# Designing a minibinder against a SHOCT domain-containing protein

The target, a SHOCT domain-containing protein from Microbacteriaceae: MRQDAEVALKRFNVVTFGKKKHLERVEAEISPDERIIFITPSNTTFTDHTTRKRETLPGVFVLTSERIIVDSKVLLDQKTFTMPLTEIRSVSVRGNGLTGGYVQLQTQVNTIETLVTYKKDVIRDISEAFTEAIEEAKHVAQRVSAPQDSAPIDLAEQIEKLWNLLQAGVLTQEEFNLKKAELLGRL

The starting binder, 86 residues long: DDAPKDPEALNAEFVRIRQIVSLRERLRRLLRLRRRISREIRRLSRDGSEEAKDEVHYLRFLRHEVIHEIRFVIREMRRERRSRRR

This is the structural model for those sequences.
């Protein structure tokens, strides 16, 4: 079992009786660069906002640094659902002593709900972990889409950006020439 | 492990019950399932073995899901009654 998955199981006091091989199959499909933040065997329910139809997938629920994964295997049928964290509109974690702790994720088209614990003392920690993971994924996505030259991969692209700034009047001709010379020669 | 176990059979029963369209029939089956799970938890709790303890944890997790669905069904039945009065 991956180290990050074992840390998550211990951190949130997750019981995996009889499901270790299924967890290992799921984690094998996750890149080493993608972190496992929460993993549990559980039934996950998907409710379509338009039709109100509910579908329940028994199996494994995973929160990673990038996405939600639900992997279901019943006899010969295997279904895998994945959803980038950036598509989650809201998250709530609710619970009491009778129903346990549920994570509810709202997307544009459906609600995703799964029991994540029956132990009251970890509900807040799980809620914080989900919230932080979703916020971080959105922050990273926002930073990547920002109009910034954060890594000079292609010299021609950098010179083109300088040219565009000159044409927009943001740079003078002298500033453009100086910066272009710096790029070409590392003056 | 793909081998069937009593706890996994109870989980499969729960998933099937959730597909029942009739709210009254679904509730009846959920209440019956909750009682079966509770009896099994009591039996396994007296066993005391490590395997029995792990099965109790699995069944307690499932029982929480069953209770959550019972509450959902009761709310839907109340909503249907209010709609019929109008």
């Amino acid at each position: 079992m991956r180290q990050d998955a074992e840390v998550a199981l211990k951190r949130f006091n997750v019981v995996t009786f009889g499901k270790k091989k299924h967890l290992e199959r799921v984690e094998a499909e996750i890149s080493p660069d993608e972190r496992i933040i929460f993993i549990t065997p559980s039934n996950t329910t998907f409710t379509d906002h338009t039709t109100r139809k509910r579908e329940t997938l028994p199996g494994v629920f995973v929160l990673t640094s990038e996405r939600i994964i639900v992997d279901s295997k019943v006899l010969l049928d295997q279904k895998t659902f994945t959803m980038p964290l950036t598509e989650i509109r809201s998250v709530s974690v609710r619970g009491n002593g009778l129903t346990g702790g549920y994570v509810q994720l709202q997307t544009q088209v459906n609600t995703i709900e799964t029991l994540v614990t029956y132990k009251k003392d970890v509900i807040r920690d799980i809620s914080e972990a989900f919230t932080e993971a979703i916020e971080e994924a959105k922050h990273v996505a926002q930073r990547v889409s920002a109009p910034q030259d954060s890594a000079p991969i292609d010299l021609a692209e950098q010179i083109e950006k300088l040219w565009n700034l000159l044409q927009a009047g943001v740079l003078t001709q002298e500033e453009f020439n100086l910066k272009k010379a710096e790029l070409l020669g590392r003056l | 492990d793909d081998a069937p176990k009593d706890p996994e059979a109870l989980n499969a029963e729960f998933v099937r019950i959730r597909q029942i369209v009739s709210l009254r029939e679904r509730l009846r089956r959920l209440l019956r399932l909750r009682r079966r799970i509770s009896r099994e938890i009591r039996r396994l709790s007296r066993d005391g073995s490590e395997e029995a303890k792990d099965e109790v944890h699995y069944l307690r997790f499932l029982r929480h899901e069953v209770i959550h669905e019972i509450r959902f069904v009761i709310r839907e039945m109340r909503r249907e009654r209010r709609s019929r009065r109008r």

The binder's first and third helices face target strands bearing Arg54, Thr56 and Leu115, and loops bearing Phe17, Asn43, Leu98 and Tyr118. All structures and binding effects here come from computation rather than measurement. Each step mutates the parent, the best binder so far.

## The strands and neighbouring loops

Problem 1. Binder Glu69 forms a salt bridge with target Arg54, while Arg79 has no steady partner. Does Glu69Pro with Arg79Gln improve predicted binding over the parent?

Solution. No, it declines sharply, and no reliable pose emerges. Proline removes the negative charge and probably disturbs the helix, though the two mutations cannot be separated.

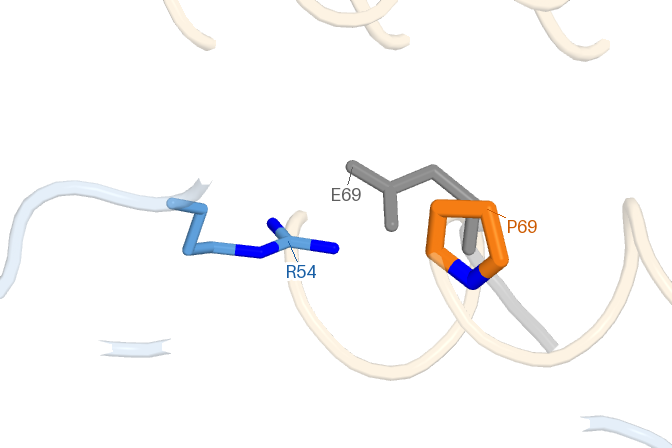
Glu69Pro near target Arg54, laid onto the parent's pose, with the old side chain gray, the new one orange and target residues blue. Only one of the repeated predictions is pictured each time, with dashes for its possible hydrogen bonds; some don't hold up in repeat predictions, and the text doesn't count them.

Problem 2. Binder Arg18 hydrogen-bonds to target Thr45 and Thr56, close to the similarly charged Arg54. Glu51 grazes target Phe17. Does Arg18Glu with Glu51Trp favour or disfavour predicted binding?

Solution. It strongly disfavours it, leaving the pose uncertain. Reversing a charge beside Arg54 sounds attractive, but any benefit is lost in this pair, and either mutation could be responsible.

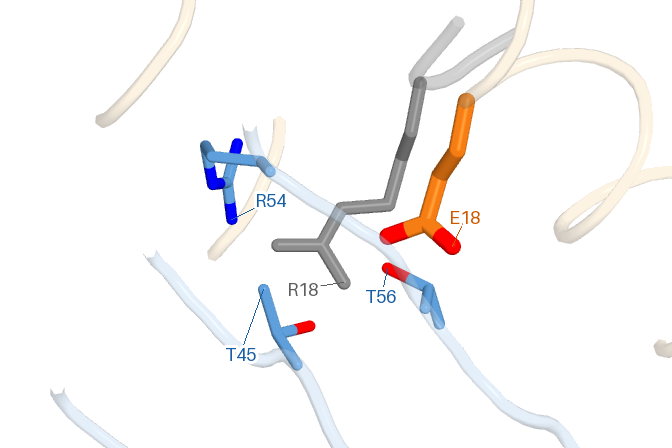
Arg18Glu with target Thr45, Arg54 and Thr56.

Problem 3. Binder Phe61 rests against target Ser42, Leu115, Val116 and Tyr118. True or false: with Phe61Val, predicted binding falls below the parent's.

Solution. True, and by a wide margin, with no dependable pose. Valine is also hydrophobic, but probably too short to span the surface the ring covers.

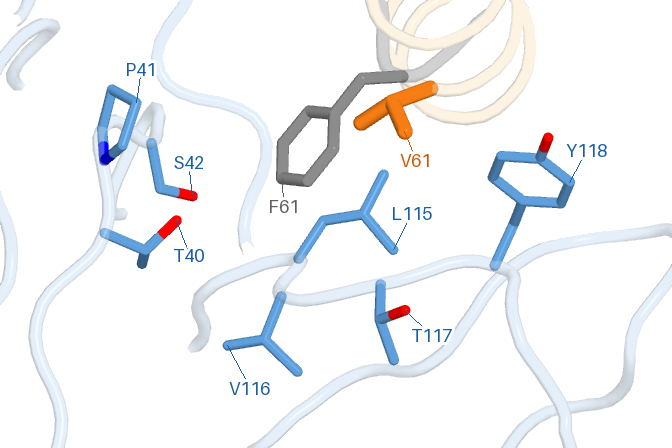
Phe61Val with target Ser42, Leu115, Val116 and Tyr118.

Problem 4. Besides Phe61 and Glu51, take binder Asp1, which has no lasting contact, and Glu65, which hydrogen-bonds to target Asn43 and touches Leu115. Asp1Glu, Glu51Ala, Phe61Gly and Glu65Val: keep or toss?

Solution. Toss; predicted binding is far worse and the pose unresolved. Losing the ring could suffice, given step 3, and valine at 65 also lacks side-chain hydrogen bonding.

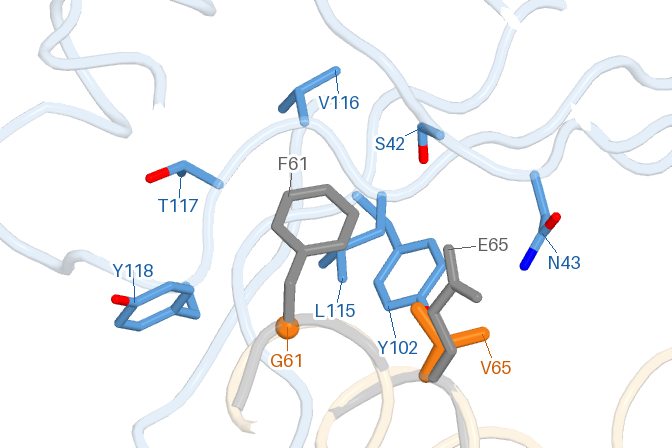
Phe61Gly and Glu65Val, laid onto the parent's pose, with target Asn43, Leu115 and Tyr118.

## Around target Phe17 and Tyr118

Problem 5. Binder Glu55 lies against target Phe17, while His57 touches target Val15 and hydrogen-bonds to Tyr118. Evaluate Glu55Met with His57Glu: is the predicted binder better, worse or equivalent?

Solution. Better, so this becomes the parent. Glu57 keeps the histidine's contacts and adds a salt bridge to target Lys119. Met55 still meets Phe17, offering the ring a more hydrophobic neighbour. Either change, or both, may explain the gain.

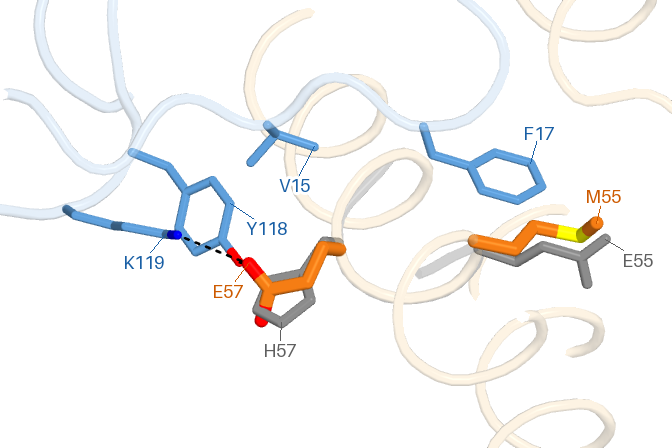
His57Glu and Glu55Met with target Val15, Phe17, Tyr118 and Lys119.

Problem 6. Binder His64 nestles against target Thr99, Gly100 and Tyr118. Is His64Arg predicted to be affinity-enhancing, affinity-reducing or neutral?

Solution. Strongly affinity-reducing. Arginine retains Thr99 and Tyr118 but loses Gly100. Binder Glu57 moves off target Val15 onto Tyr118, while Pro7 and Met55 leave target Phe17. A compact ring seems to seat the helix better than a long, charged chain.

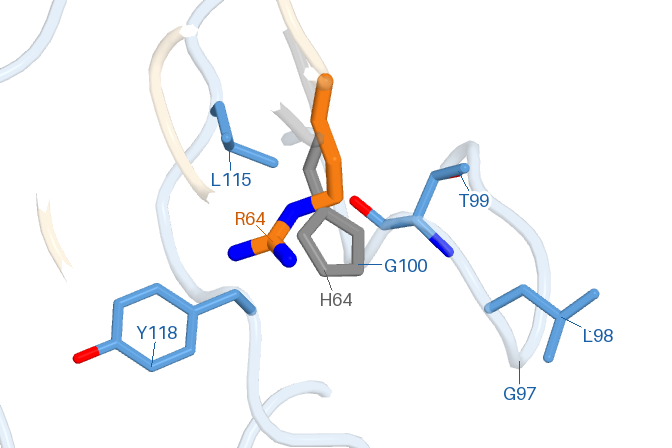
His64Arg with target Thr99, Gly100 and Tyr118.

Problem 7. Binder Glu51 and Met55 border target Phe17, Glu57 pairs with target Lys119, and His68 touches target Thr99 and Tyr102. Do Glu51Leu, Met55Trp, Glu57Phe and His68Leu together improve predicted binding?

Solution. No, it drops steeply, with no trustworthy pose. The new salt bridge becomes impossible and the large rings may crowd the site, but no single cause is isolated.

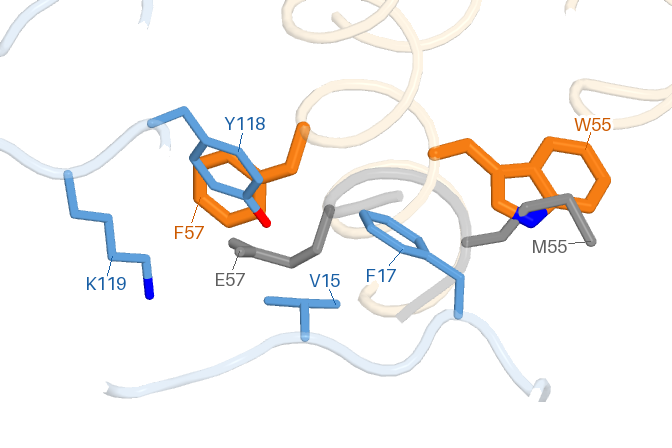
Glu57Phe and Met55Trp with target Val15, Phe17, Tyr118 and Lys119.

Problem 8. Binder Glu51 only brushes target Phe17, and Leu62 has no steady target contact. Does Glu51Phe with Leu62Val favour or disfavour modelled binding?

Solution. It disfavours it. Neither new residue engages the target. Contacts around target Phe17 rearrange and binder Tyr58 gains a hydrogen bond to target Lys19, but Glu57 loses its salt bridge and Arg60 leaves target Tyr118. The effect looks indirect.

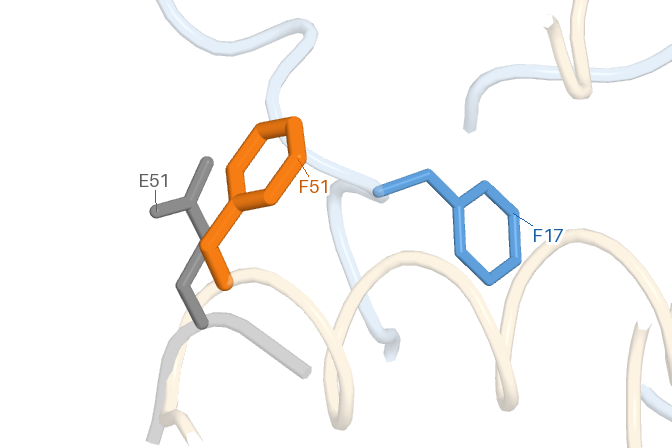
Glu51Phe beside target Phe17.

## Target Arg54, Lys119 and their surroundings

Problem 9. Return to binder Glu69 and its salt bridge with target Arg54. True or false: with Glu69Tyr alone, the binder is expected to bind less well.

Solution. True, much less well, and no convincing pose is found. Tyrosine can stack against arginine but offers no opposite charge. Together with step 1, this suggests the acid matters.

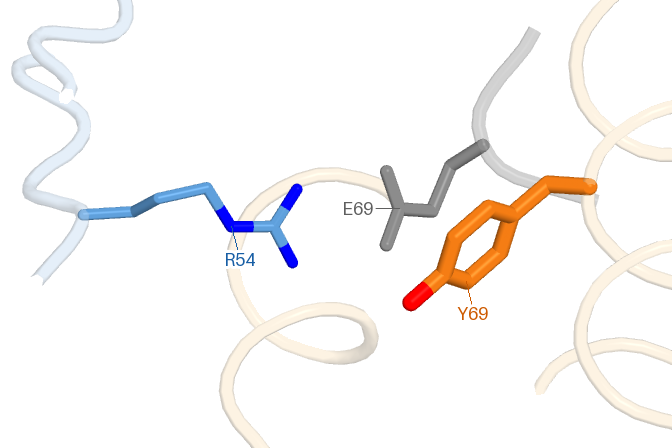
Glu69Tyr beside target Arg54.

Problem 10. Binder Glu57 contacts target Val15, Tyr118 and Lys119, while Glu65 hydrogen-bonds to target Asn43. Glu57Arg with Glu65Val: keep or toss?

Solution. Toss; computed binding worsens greatly and the pose is uncertain. Arginine would face a like charge at Lys119, and valine cannot replace the polar grip on Asn43. Both are plausible causes.

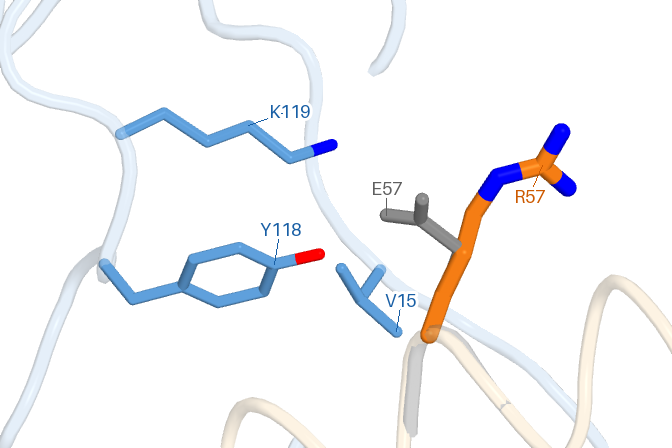
Glu57Arg, laid onto the parent's pose, with target Val15, Tyr118 and Lys119.

Problem 11. The binder's own Val15, in the first helix, touches target Thr56. Evaluate Val15Phe: better, worse or equivalent in the prediction?

Solution. Far worse. The ring meets target Pro58 instead, and binder His64 gains a backbone hydrogen bond with target Tyr102. The contacts alone do not explain so large a drop; the ring may be too bulky here.

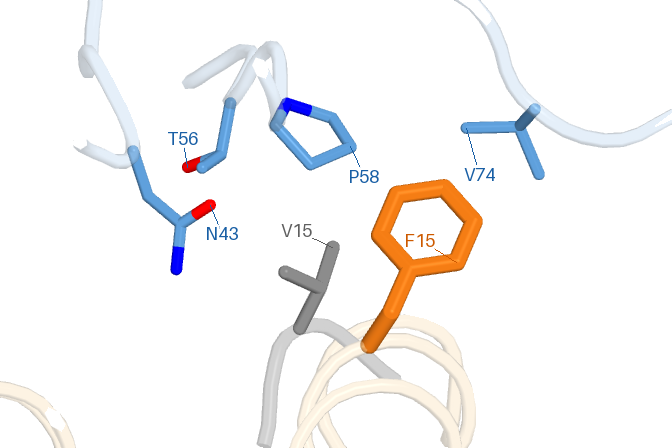
Binder Val15Phe with target Asn43, Thr56 and Pro58.

Problem 12. Binder Pro7 and Tyr58 touch target Phe17, Glu57 pairs with target Lys119, and Phe72 lies on target Arg54. Classify the predicted effect on affinity of Pro7Ala, Glu57Met, Tyr58Arg and Phe72Trp together.

Solution. Greatly affinity-reducing. Trp72 stays on Arg54, but Met57 trades the salt bridge for hydrophobic contacts, and Arg58 brings positive charge near target Lys19. Binder positions 7, 54 and 55 all lose Phe17. New contacts, including a salt bridge from binder Glu76 to target Arg52, apparently cannot compensate.

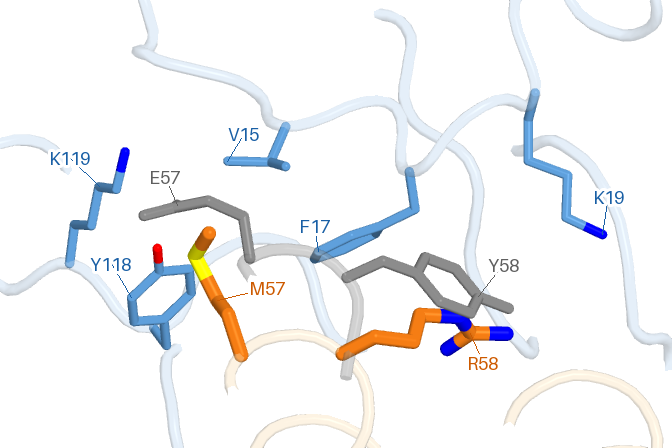
Glu57Met and Tyr58Arg with target Phe17, Lys19, Tyr118 and Lys119.

## From target Thr56 to the Leu98 loop

Problem 13. Binder Arg18 still hydrogen-bonds to target Thr45 and Thr56, near target Arg54. Does Arg18Thr improve predicted binding over the parent?

Solution. Yes, and it is carried forward. Threonine gives up those hydrogen bonds and settles against Thr56, while binder Phe14 gains contact with target Asn43. Relief of charge repulsion may help. Glutamate also removed the positive charge in step 2, however, so either small size matters too or the accompanying Glu51Trp caused that loss.

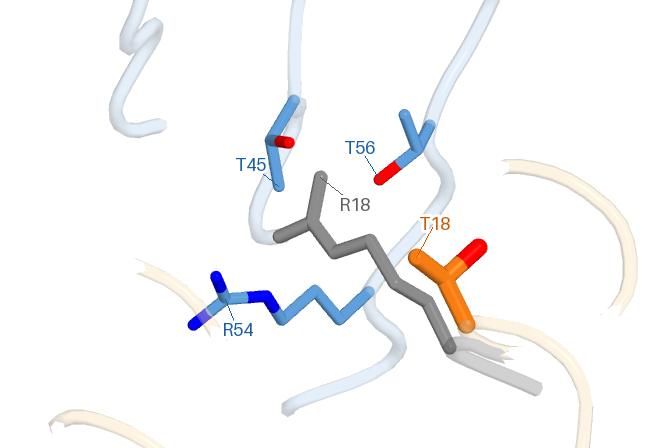
Arg18Thr with target Thr45, Arg54 and Thr56.

Problem 14. Binder Gln19 and Ile67 now have no steady partners, Glu65 holds target Asn43 and Leu115, and Arg71 skims target Thr99. Do Gln19Arg, Glu65Gln, Ile67Asn and Arg71Leu favour or disfavour predicted binding?

Solution. They favour it, and all four enter the parent. Gln65 preserves the glutamate's contacts, so charge appears dispensable there. Asn67 hydrogen-bonds to the backbone of target Leu98, and both it and Leu71 lean on that leucine. Arg19 just reaches target Thr56. A firmer hold on the Leu98 loop is a likely reason, although the credit cannot be divided.

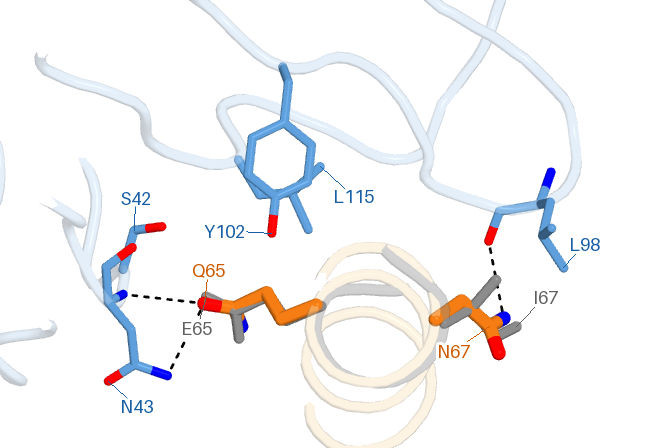
Glu65Gln and Ile67Asn with target Asn43, Leu98 and Leu115.

## The binder's termini

Problem 15. Binder Arg82 and Arg85, late in the third helix, have no lasting target contact. True or false: Arg82Ala with Arg85Gly weakens predicted binding.

Solution. False; it is about the same, and the parent stays. Binder Phe61 picks up target Val15, but the new residues remain clear of the target, which probably explains the indifference.

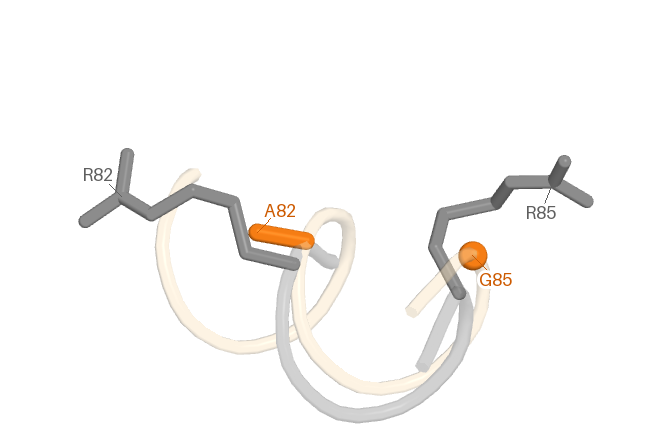
Arg82Ala and Arg85Gly, with no target residue close enough to draw.

Problem 16. Binder Asp2 sits in the opening loop without a steady partner. Asp2Pro: keep or toss?

Solution. Either would do, as predicted binding is essentially unaffected; the parent retains Asp2. Proline finds no partner either, and in this loop it has no helix to disrupt.

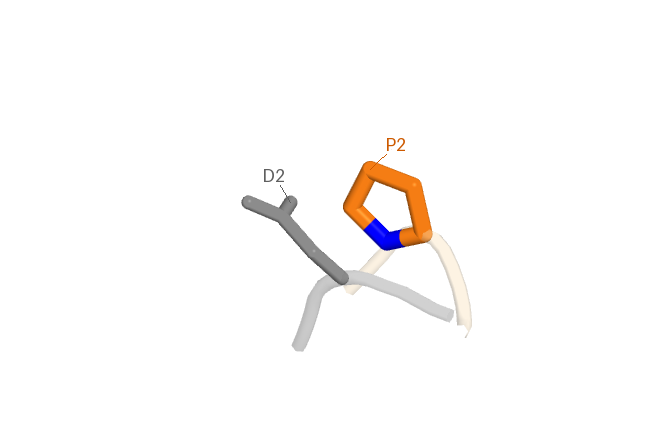
Asp2Pro, with no target residue near enough to show.

## The face against target Leu115 and Tyr118

Problem 17. Binder Phe14 touches target Asn43, and Glu57 pairs with target Lys119. Phe61 covers target Ser42, Leu115 and Tyr118, and His68 meets target Thr99 and Tyr102. Evaluate Phe14Leu, Glu57Asp, Phe61Met and His68Asn: better, worse or equivalent in the model?

Solution. Worse. Asp57 keeps the salt bridge, and hydrogen bonds appear from Asn68 to target Arg94 and from binder His64 to the Leu98 loop. Yet Leu14 hardly reaches Asn43, Met61 leaves Ser42 for other neighbours, and binder Gln65 loses its bond to the Asn43 backbone. A looser fit around Asn43 may outweigh the gains.

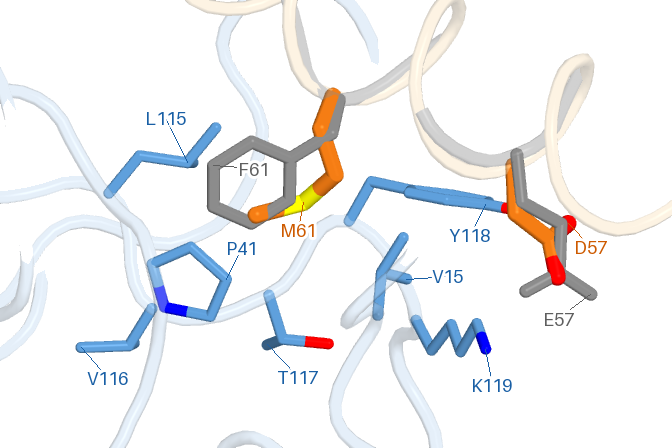
Phe61Met and Glu57Asp with target Val15, Leu115, Tyr118 and Lys119.

Problem 18. Binder Arg60 lies against target Tyr118. Is Arg60Ile expected to enhance affinity, reduce it or be neutral?

Solution. It is roughly neutral, so Arg60 remains. Isoleucine touches the same ring, suggesting that the contact relies on arginine's hydrocarbon stem more than its charge.

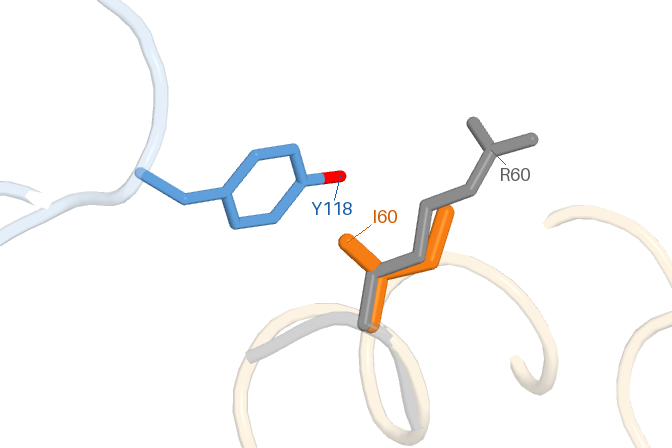
Arg60Ile beside target Tyr118.

## What this target wants

The best design comes from step 14 and carries Arg18Thr, Gln19Arg, Glu55Met, His57Glu, Glu65Gln, Ile67Asn and Arg71Leu. It is predicted to bind far better than the start, with a confidently modelled interface.

Its sequence: DDAPKDPEALNAEFVRITRIVSLRERLRRLLRLRRRISREIRRLSRDGSEEAKDMVEYLRFLRHQVNHEILFVIREMRRERRSRRR

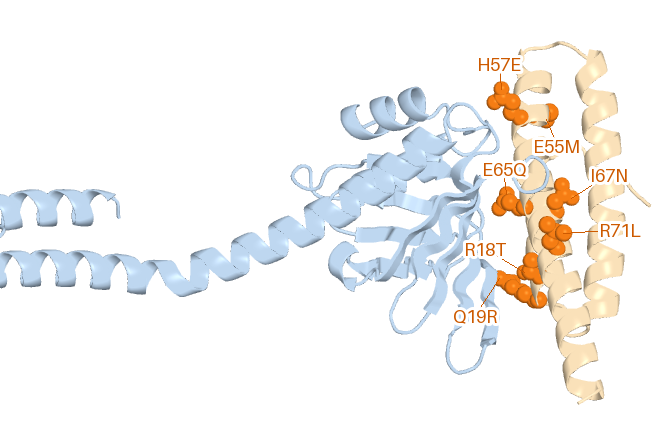
The final complex, with the target pale blue, the binder pale orange and side chains that differ from the start as orange spheres.

Single mutations give the clearest lessons. The predictions favour a large aromatic residue at binder position 61 against target Leu115 and Tyr118, a compact histidine at 64 beside target Gly100, and an acid at 69 facing target Arg54. On the first helix, they favour modest side chains: valine at 15 and threonine at 18.

Grouped mutations support more tentative preferences: glutamate at binder position 57 for target Lys119, methionine at 55 for target Phe17, glutamine or glutamate at 65 for target Asn43, and asparagine at 67 with leucine at 71 for the target's Leu98 loop. Binder position 60 accepts arginine or isoleucine, and positions 2, 82 and 85 appear tolerant.

The predictions argue against shrinking binder Phe61, putting a bulky ring at 15, lengthening 64 to arginine or removing the acid at 69. They also suggest keeping positive charge away from the target's Lys19, Arg54 and Lys119.